Designing a minibinder against a PaaI family thioesterase from Acidocella sp.

Target sequence: MNEADFAALRGAILALPYVRMLGFDITREDGDLRGQLPFAERLIGNPLVPALHGGVVAALLHFTAAAQVMREARMARLPRVFTCTIEYLASPDLRDSYASASIVTRTRRFANVRVSAWQPHSGKTIAAATMQFLTGQMD

Starting binder: MHYRVTFNLSPEDFDISVVSSDPEAFKGFDEYLEFLASYYGGSSSEEFLEKLRKKFREALEEASR

In silico complex, binder last:
Amino acid sequence: MNEADFAALRGAILALPYVRMLGFDITREDGDLRGQLPFAERLIGNPLVPALHGGVVAALLHFTAAAQVMREARMARLPRVFTCTIEYLASPDLRDSYASASIVTRTRRFANVRVSAWQPHSGKTIAAATMQFLTGQMD
Amino acid sequence: MHYRVTFNLSPEDFDISVVSSDPEAFKGFDEYLEFLASYYGGSSSEEFLEKLRKKFREALEEASR
């Protein structure tokens, strides 16, 4: 993926107001895509049991998986999801989080993606998901 | 603590299911549901959001039982 194509992909995702509110970003790591979610206080779910919101972790997984589909299927816009199963594996600390995704199967019409999120400070895998996105014409 | 959330947003099989030992872990999903509704709802995003919220609430109640 060249620099112009990456910039277009990143720009399409960051154009979403929800993505900007989260502070989510996408970077390139050794020719692959990585989701980033820097910690911010607005992401805290329960201040009494300090952990990130479950919905924030879901979003990290979703946008990382969607970005990988956009790259692999050469899509200009965020693909539509139709199934998504998330396993919340460990409590997410109030720290930076990252995610990476891989395409398990792709057809003309959809892509099945496996994505996981982790926090480097503790080595925890905090969540993993399988998602199916529409990549083609469903008419 | 470990739990699973499944969203099925296809036109034929719109549903949400939750498998968890602790339903209270699901706080903070409202903004994500709003995103899903805006993404899928088109001109009907408010109606879609109400359906998502209803399905999610029902799934949480079922999981707690």

All structures and binding outcomes here were predicted by computation, with no affinity measurements behind them.

1. The first mutations were binder methionine 1 to glutamine and leucine 9 to glycine. Met1 grazed target Tyr88, while Leu9 lay against target Phe82 and hydrogen-bonded to its backbone. The variant ranked lower than the starting design, which remained the reference. Gly9 kept the bond but lost the side-chain contact, a possible cause.

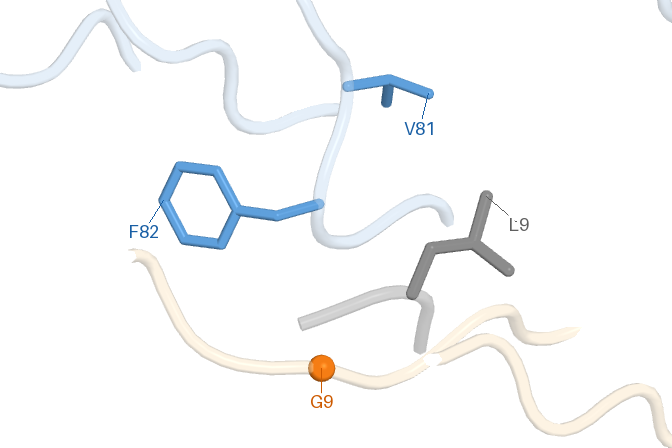
Leucine 9 to glycine beside target Val81 and Phe82, with the old side chain gray, the new orange and target residues blue. The close-ups each come from a single predicted structure, whose polar contacts are dashed; the text goes by what most predictions agree on, which may be fewer bonds.

2. Binder phenylalanine 7 went to tyrosine, serine 10 to glycine and tyrosine 32 to alanine. They had touched target Cys84, Phe82 and the Gly55–His62 helical stretch, respectively. The predicted effect was strongly negative. No reliable pose emerged, perhaps because alanine could neither cover that helix nor hydrogen-bond to target His62.

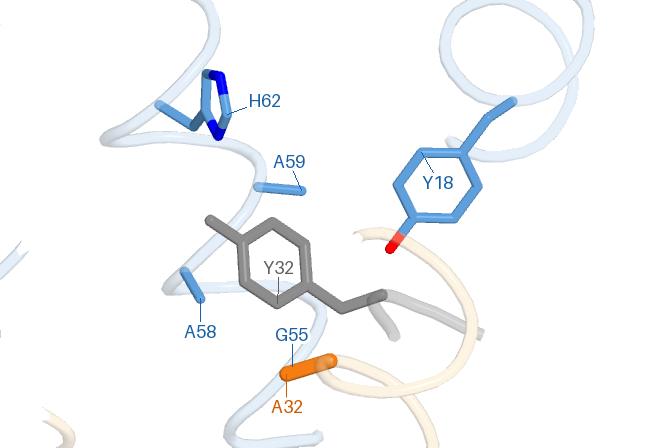
Tyrosine 32 to alanine, overlaid on the earlier pose, near target Ala58, Ala59 and His62.

3. Binder valine 5, backbone-paired with target Ile86, became glutamate; tyrosine 39, hydrogen-bonded to target Leu78, became phenylalanine. A weaker binder was expected. The pose shifted, Glu5 lost contact, and Phe39 touched target Leu16 and Leu78 without the bond. Charge probably suited the nonpolar surroundings of position 5 poorly.

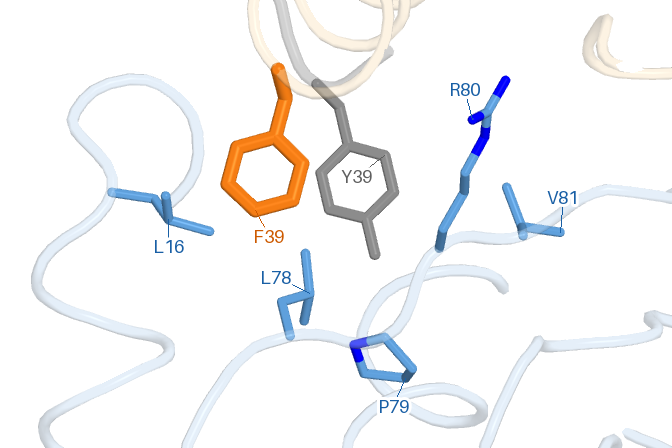
Tyrosine 39 to phenylalanine near target Leu16 and Leu78.

4. This trial changed binder tyrosine 3 to glutamate, phenylalanine 35 to tyrosine and leucine 36 to isoleucine. Tyr3 had paired with target Tyr88, Phe35 met target Tyr18, Phe63 and Leu78, and Leu36 brushed target His62. The ranking hardly moved. Glu3 preserved the pairing, Tyr35 retained only Tyr18, and Ile36 settled against His62, so gains and losses may have cancelled.

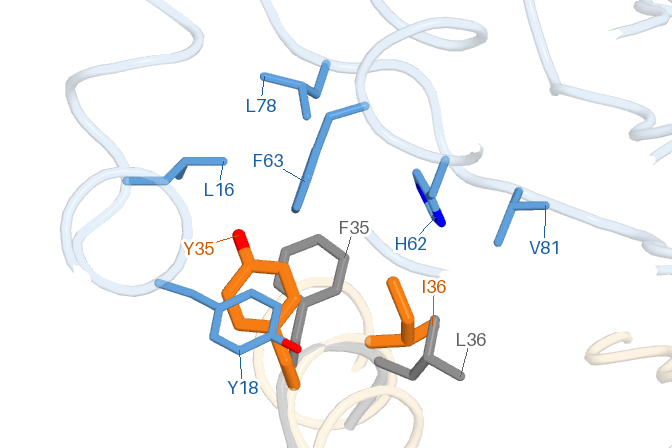
Phenylalanine 35 to tyrosine and leucine 36 to isoleucine near target Tyr18, His62 and Phe63.

5. Binder lysine 27, just reaching target His53 and Gly54, became glutamine, and glutamate 34, without lasting contact, became arginine. The variant ranked higher and became the reference. Gln27 met target Asn46 and formed a backbone hydrogen bond with Gly54. Since Arg34 stayed off the interface, better seating of the loop was the likelier explanation.

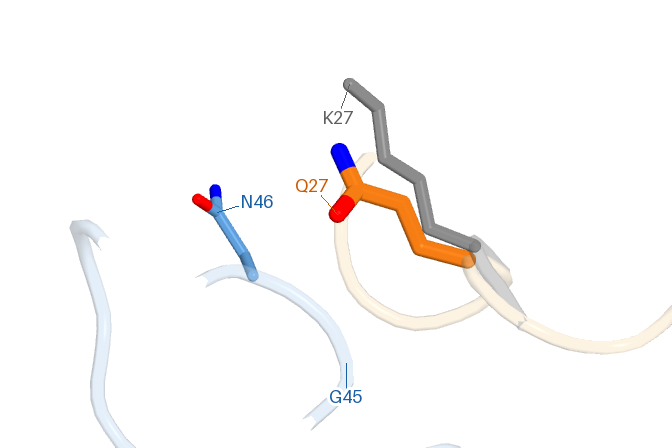
Lysine 27 to glutamine near target Gly45 and Asn46.

6. Binder phenylalanine 7 to glutamate and leucine 9 to alanine altered residues backbone-bonded to target Cys84 and Phe82. A much weaker binder was predicted. Both positions disengaged and the pose moved, suggesting that the strand pairing needed support from nonpolar side chains.

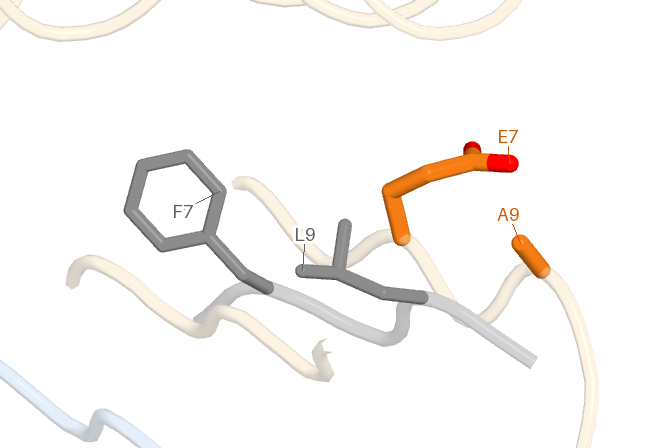
Phenylalanine 7 to glutamate and leucine 9 to alanine, with the old binder overlaid on the new pose.

7. Binder tyrosine 3 became arginine and valine 5 became isoleucine, where the backbone paired with target Tyr88 and Ile86. The predicted effect was positive, and both mutations entered the reference. The pairings survived, and Ile5 added side-chain contact with Ile86. Its extra carbon plausibly improved the hydrophobic fit, though it was not tested alone.

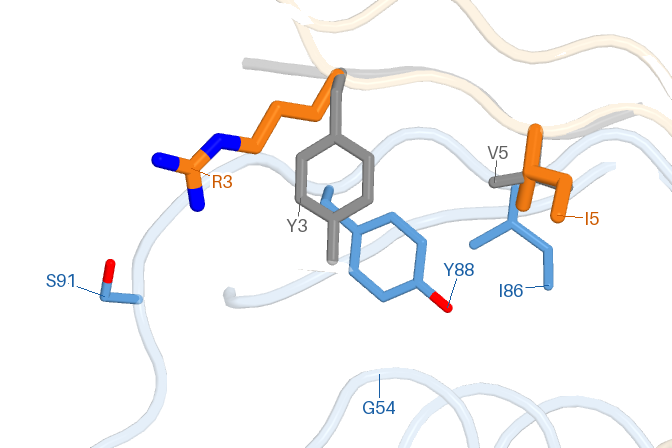
Tyrosine 3 to arginine and valine 5 to isoleucine near target Ile86 and Tyr88.

8. Next came binder isoleucine 5 to tryptophan, phenylalanine 26 to lysine and glycine 28 to asparagine. The originals contacted target Ile86, Tyr88 and His53, respectively. This design ranked far lower. In a shifted pose, Trp5 leaned on Tyr88, Lys26 lost contact and Asn28 rested against His53. Excess bulk or the lost Phe26 ring could have been responsible.

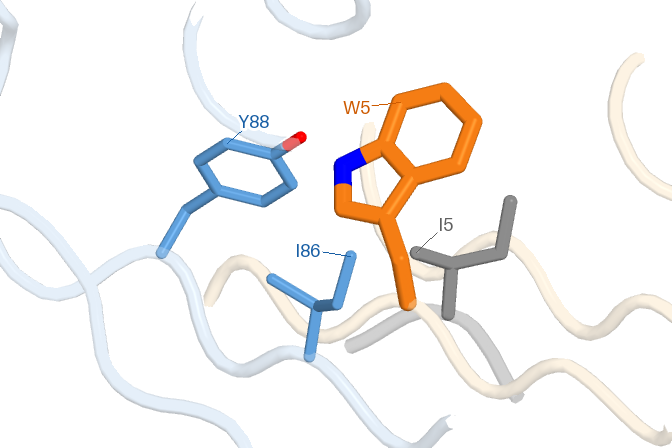
Isoleucine 5 to tryptophan near target Ile86 and Tyr88.

9. Binder leucine 9 was changed to arginine, glutamate 31 to glutamine and tyrosine 39 to valine. Leu9 had bonded to target Phe82, Glu31 touched target Tyr18, and Tyr39 met target Leu16 and Leu78. Predicted binding fell sharply. Gln31 kept its contact, but Val39 scarcely reached Leu78 and Arg9 detached as the pose shifted. Disrupted strand pairing probably contributed.

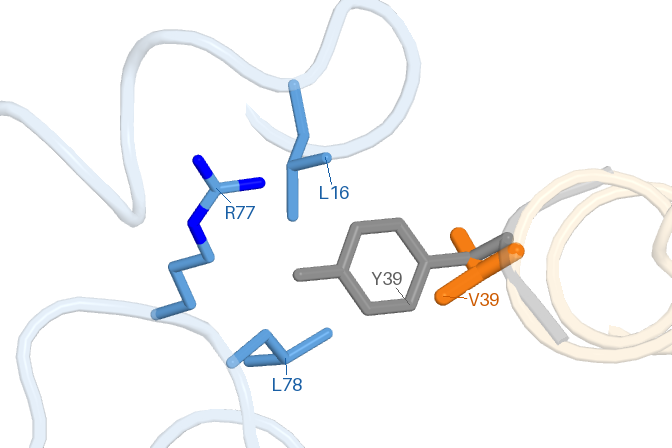
Tyrosine 39 to valine near target Leu16 and Leu78.

10. The mutations were binder alanine 25 to valine, serine 44 to aspartate and glutamate 47 to glycine. Only Ala25 had touched the target, lightly, at Gly54. The variant was expected to be a stronger binder and became the reference. Val25 gained a backbone bond to Gly54 and nestled against target Tyr88, possibly anchoring the loop; the other two stayed clear of the target.

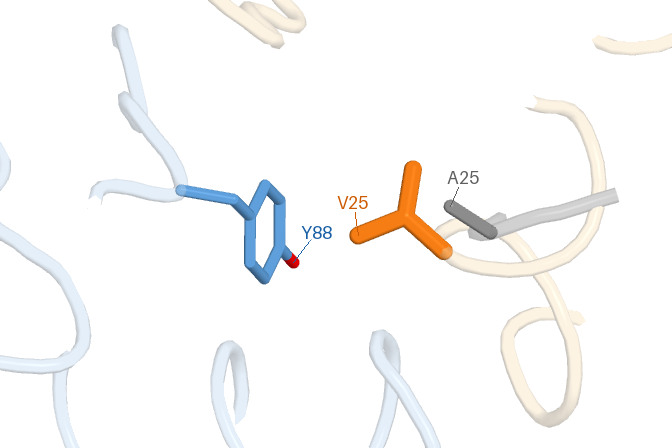
Alanine 25 to valine beside target Tyr88.

11. Binder phenylalanine 7, on target Cys84, became tyrosine, and leucine 9, bonded to target Phe82, became isoleucine. The variant ranked lower. Both backbone bonds persisted and Tyr7 also reached target Val81, but binder Phe29, Glu31 and Tyr40 each lost a contact. Branching near the backbone at position 9 may have disturbed the fit.

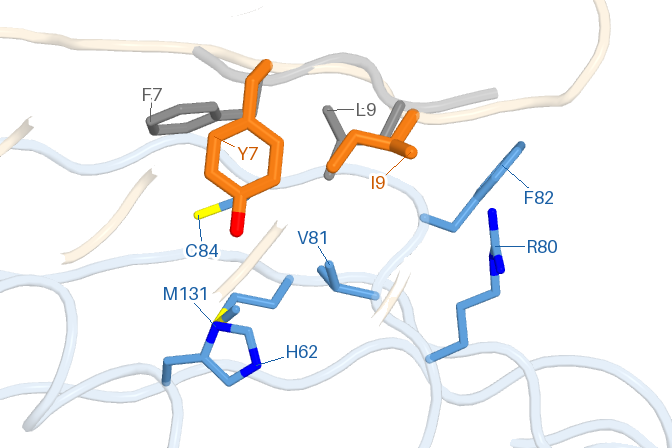
Phenylalanine 7 to tyrosine and leucine 9 to isoleucine near target Val81, Phe82 and Cys84.

12. Binder phenylalanine 7 to tyrosine, at target Cys84, was now combined with glutamate 31 to isoleucine, at target Tyr18. The predicted effect was neutral. Tyr7 again reached target Val81, and Ile31 kept Tyr18. Tyrosine thus seemed tolerable, pointing toward its companion mutations in trials 2 and 11.

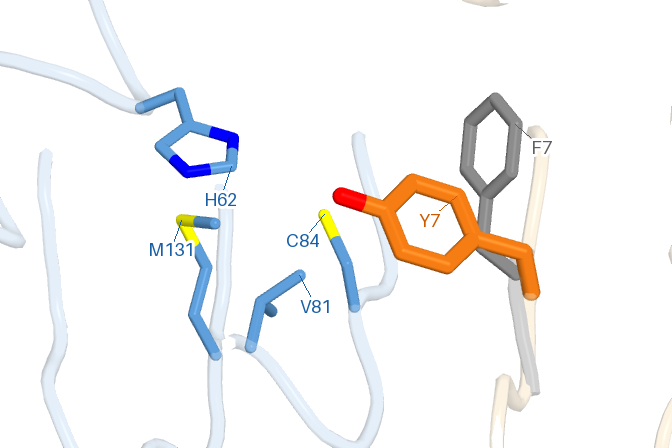
Phenylalanine 7 to tyrosine near target Val81 and Cys84.

13. Binder valine 25 went to tyrosine, glycine 28 to histidine and tyrosine 40 to aspartate. Val25 had met target Gly54 and Tyr88, Gly28 skimmed target His53, and Tyr40 bridged target His62 and Pro79–Val81. The predicted effect was negative. His28 gained bonds to target Gly45 and His53, but binder residues 25 and 27 lost theirs to Gly54, and Asp40 touched only target Arg80. The larger residues may have unseated the loop.

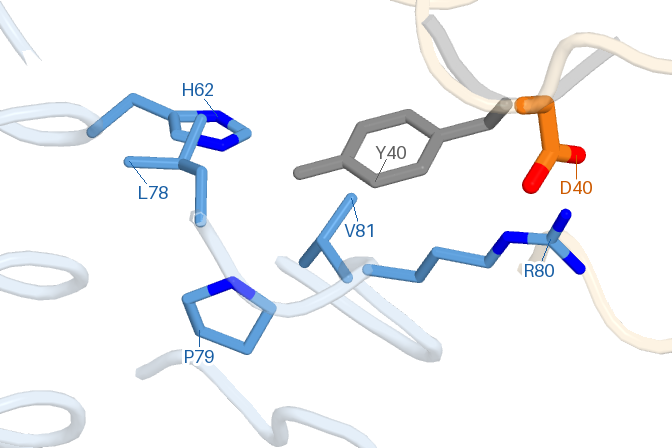
Tyrosine 40 to aspartate near target His62, Pro79, Arg80 and Val81.

14. Binder phenylalanine 7, against target Cys84, became isoleucine; glutamate 24, grazing target Asn46 and Val49, became lysine. The design ranked level with the reference. Lys24 made no steady contact, while Ile7 preserved both the backbone bond and the packing, suggesting that a ring was unnecessary there.

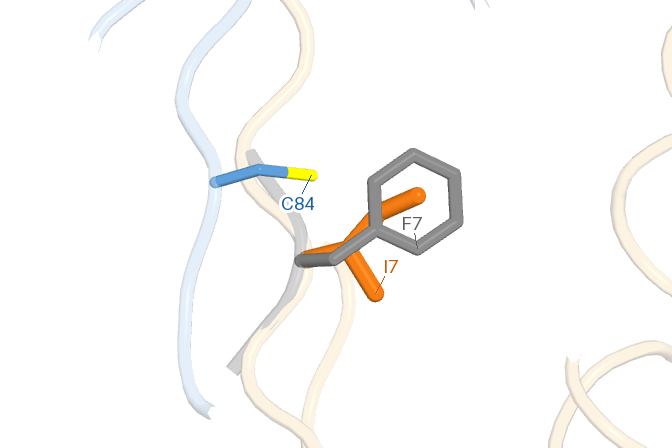
Phenylalanine 7 to isoleucine beside target Cys84.

15. This trial took binder leucine 9 to valine, glutamine 27 to glutamate and tyrosine 39 to glutamine. These had hydrogen-bonded to target Phe82, to Asn46, Gly54 and Gly55, and to Leu78, respectively. A far weaker binder was expected. Val9 and Glu27 disengaged and Gln39 made only glancing contacts, so loosening several sites together was a plausible cause.

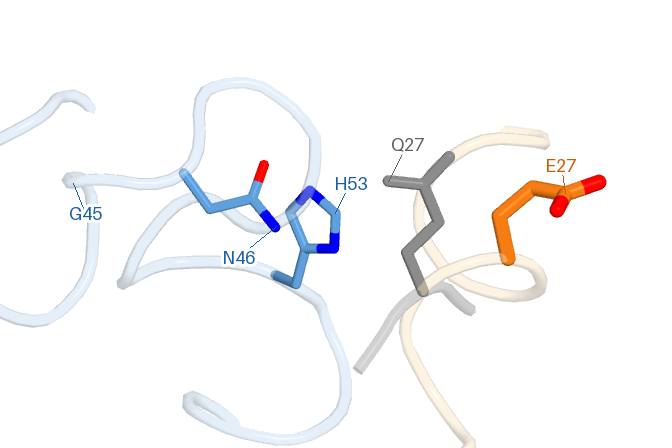
Glutamine 27 to glutamate near target Gly45, Asn46 and His53.

16. Binder asparagine 8 became aspartate, tyrosine 40 asparagine, and arginine 53 lysine. Asn8 had brushed target Phe82 and Thr83, Tyr40 spanned target His62 and Pro79–Val81, and Arg53 had no stable contact. Predicted binding was essentially unchanged. Asn40 made just a hydrogen bond to the Val81 backbone, while binder Phe35 reached His62. Tyr40's broad contact was apparently dispensable.

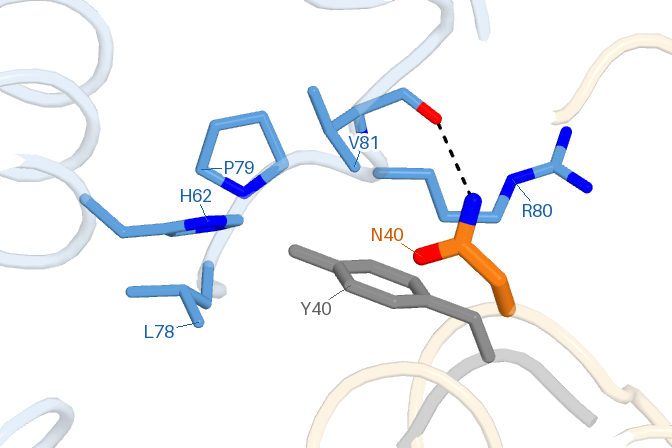
Tyrosine 40 to asparagine near target His62, Arg80 and Val81.

17. Binder leucine 9 was mutated to lysine, glutamate 24 to methionine and glycine 28 to alanine. Leu9 had bonded to target Phe82; the others lay lightly against target Asn46 and His53, respectively. The variant ranked far lower. With no trustworthy pose, contacts could not explain why, although earlier changes at positions 9 and 28 had also accompanied declines.

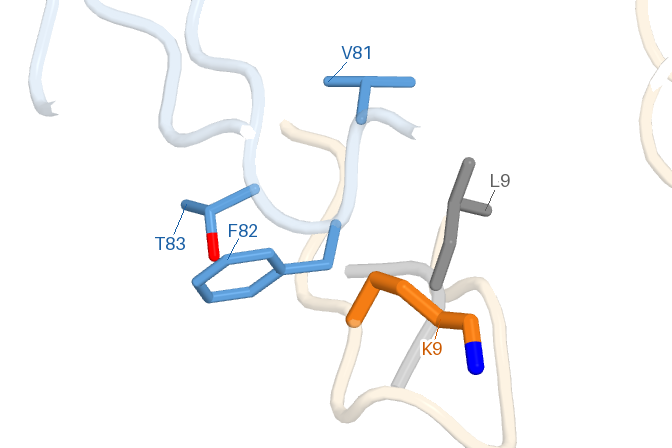
Leucine 9 to lysine near target Val81, Phe82 and Thr83.

18. Binder glutamine 27, bonded to target Asn46, Gly54 and Gly55, became phenylalanine, and tyrosine 39, against target Leu16 and Leu78, became alanine. The predicted effect was negligible. Phe27 lay against Asn46 without those bonds, and Ala39 hardly reached Leu78. Neither original side chain appeared essential, shifting suspicion in trials 3, 9 and 15 toward the other mutations.

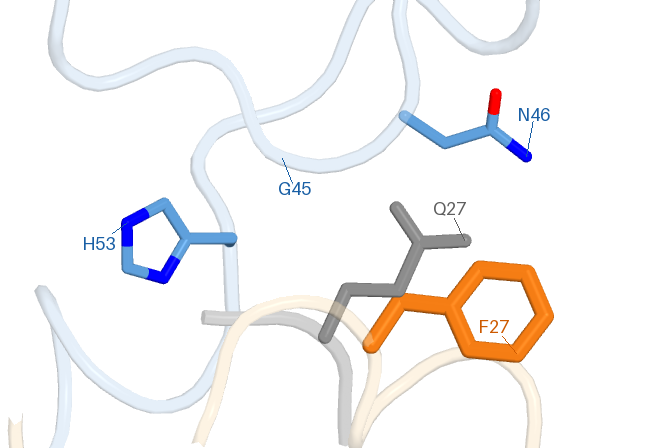
Glutamine 27 to phenylalanine near target Gly45, Asn46 and His53.

The best design was the reference from trial 10, which combined the mutations of trials 5, 7 and 10. It ranked far higher than the start and had a confidently predicted interface.

Final binder: MHRRITFNLSPEDFDISVVSSDPEVFQGFDEYLRFLASYYGGSDSEGFLEKLRKKFREALEEASR

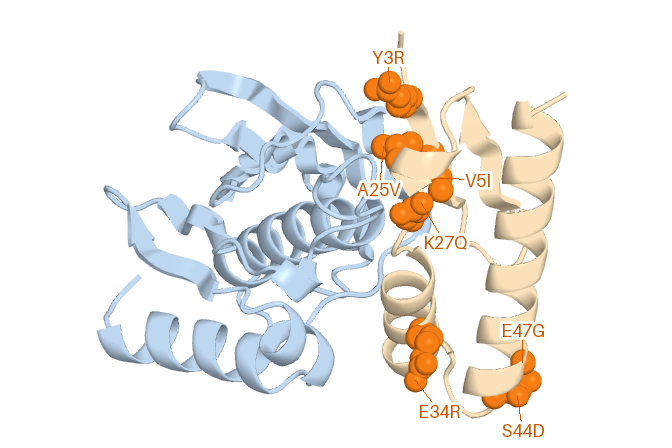
The final complex, with the target pale blue, the binder pale orange and side chains that differ from the start as orange spheres.

The predictions favored a binder that paired its backbone with target Phe82, Cys84, Ile86 and Tyr88. This went best with isoleucine at binder position 5, a sizeable uncharged residue at 7 and leucine at 9, whereas position 3 accepted either charge. They also favored a loop seated on target Gly54 and Tyr88, with binder Val25, Phe26, Gln27 and Gly28. Aromatic binder residues Phe29, Tyr32 and Phe35 covered the target's helices, while Tyr39 and Tyr40 proved replaceable in some combinations.

The changes to avoid were glutamate at binder positions 5, 7 or 27, tryptophan at 5, loss of the ring at 26 or 32, and any replacement of Leu9 or Gly28. Because mutations were always tested in groups, each of these preferences remained an inference.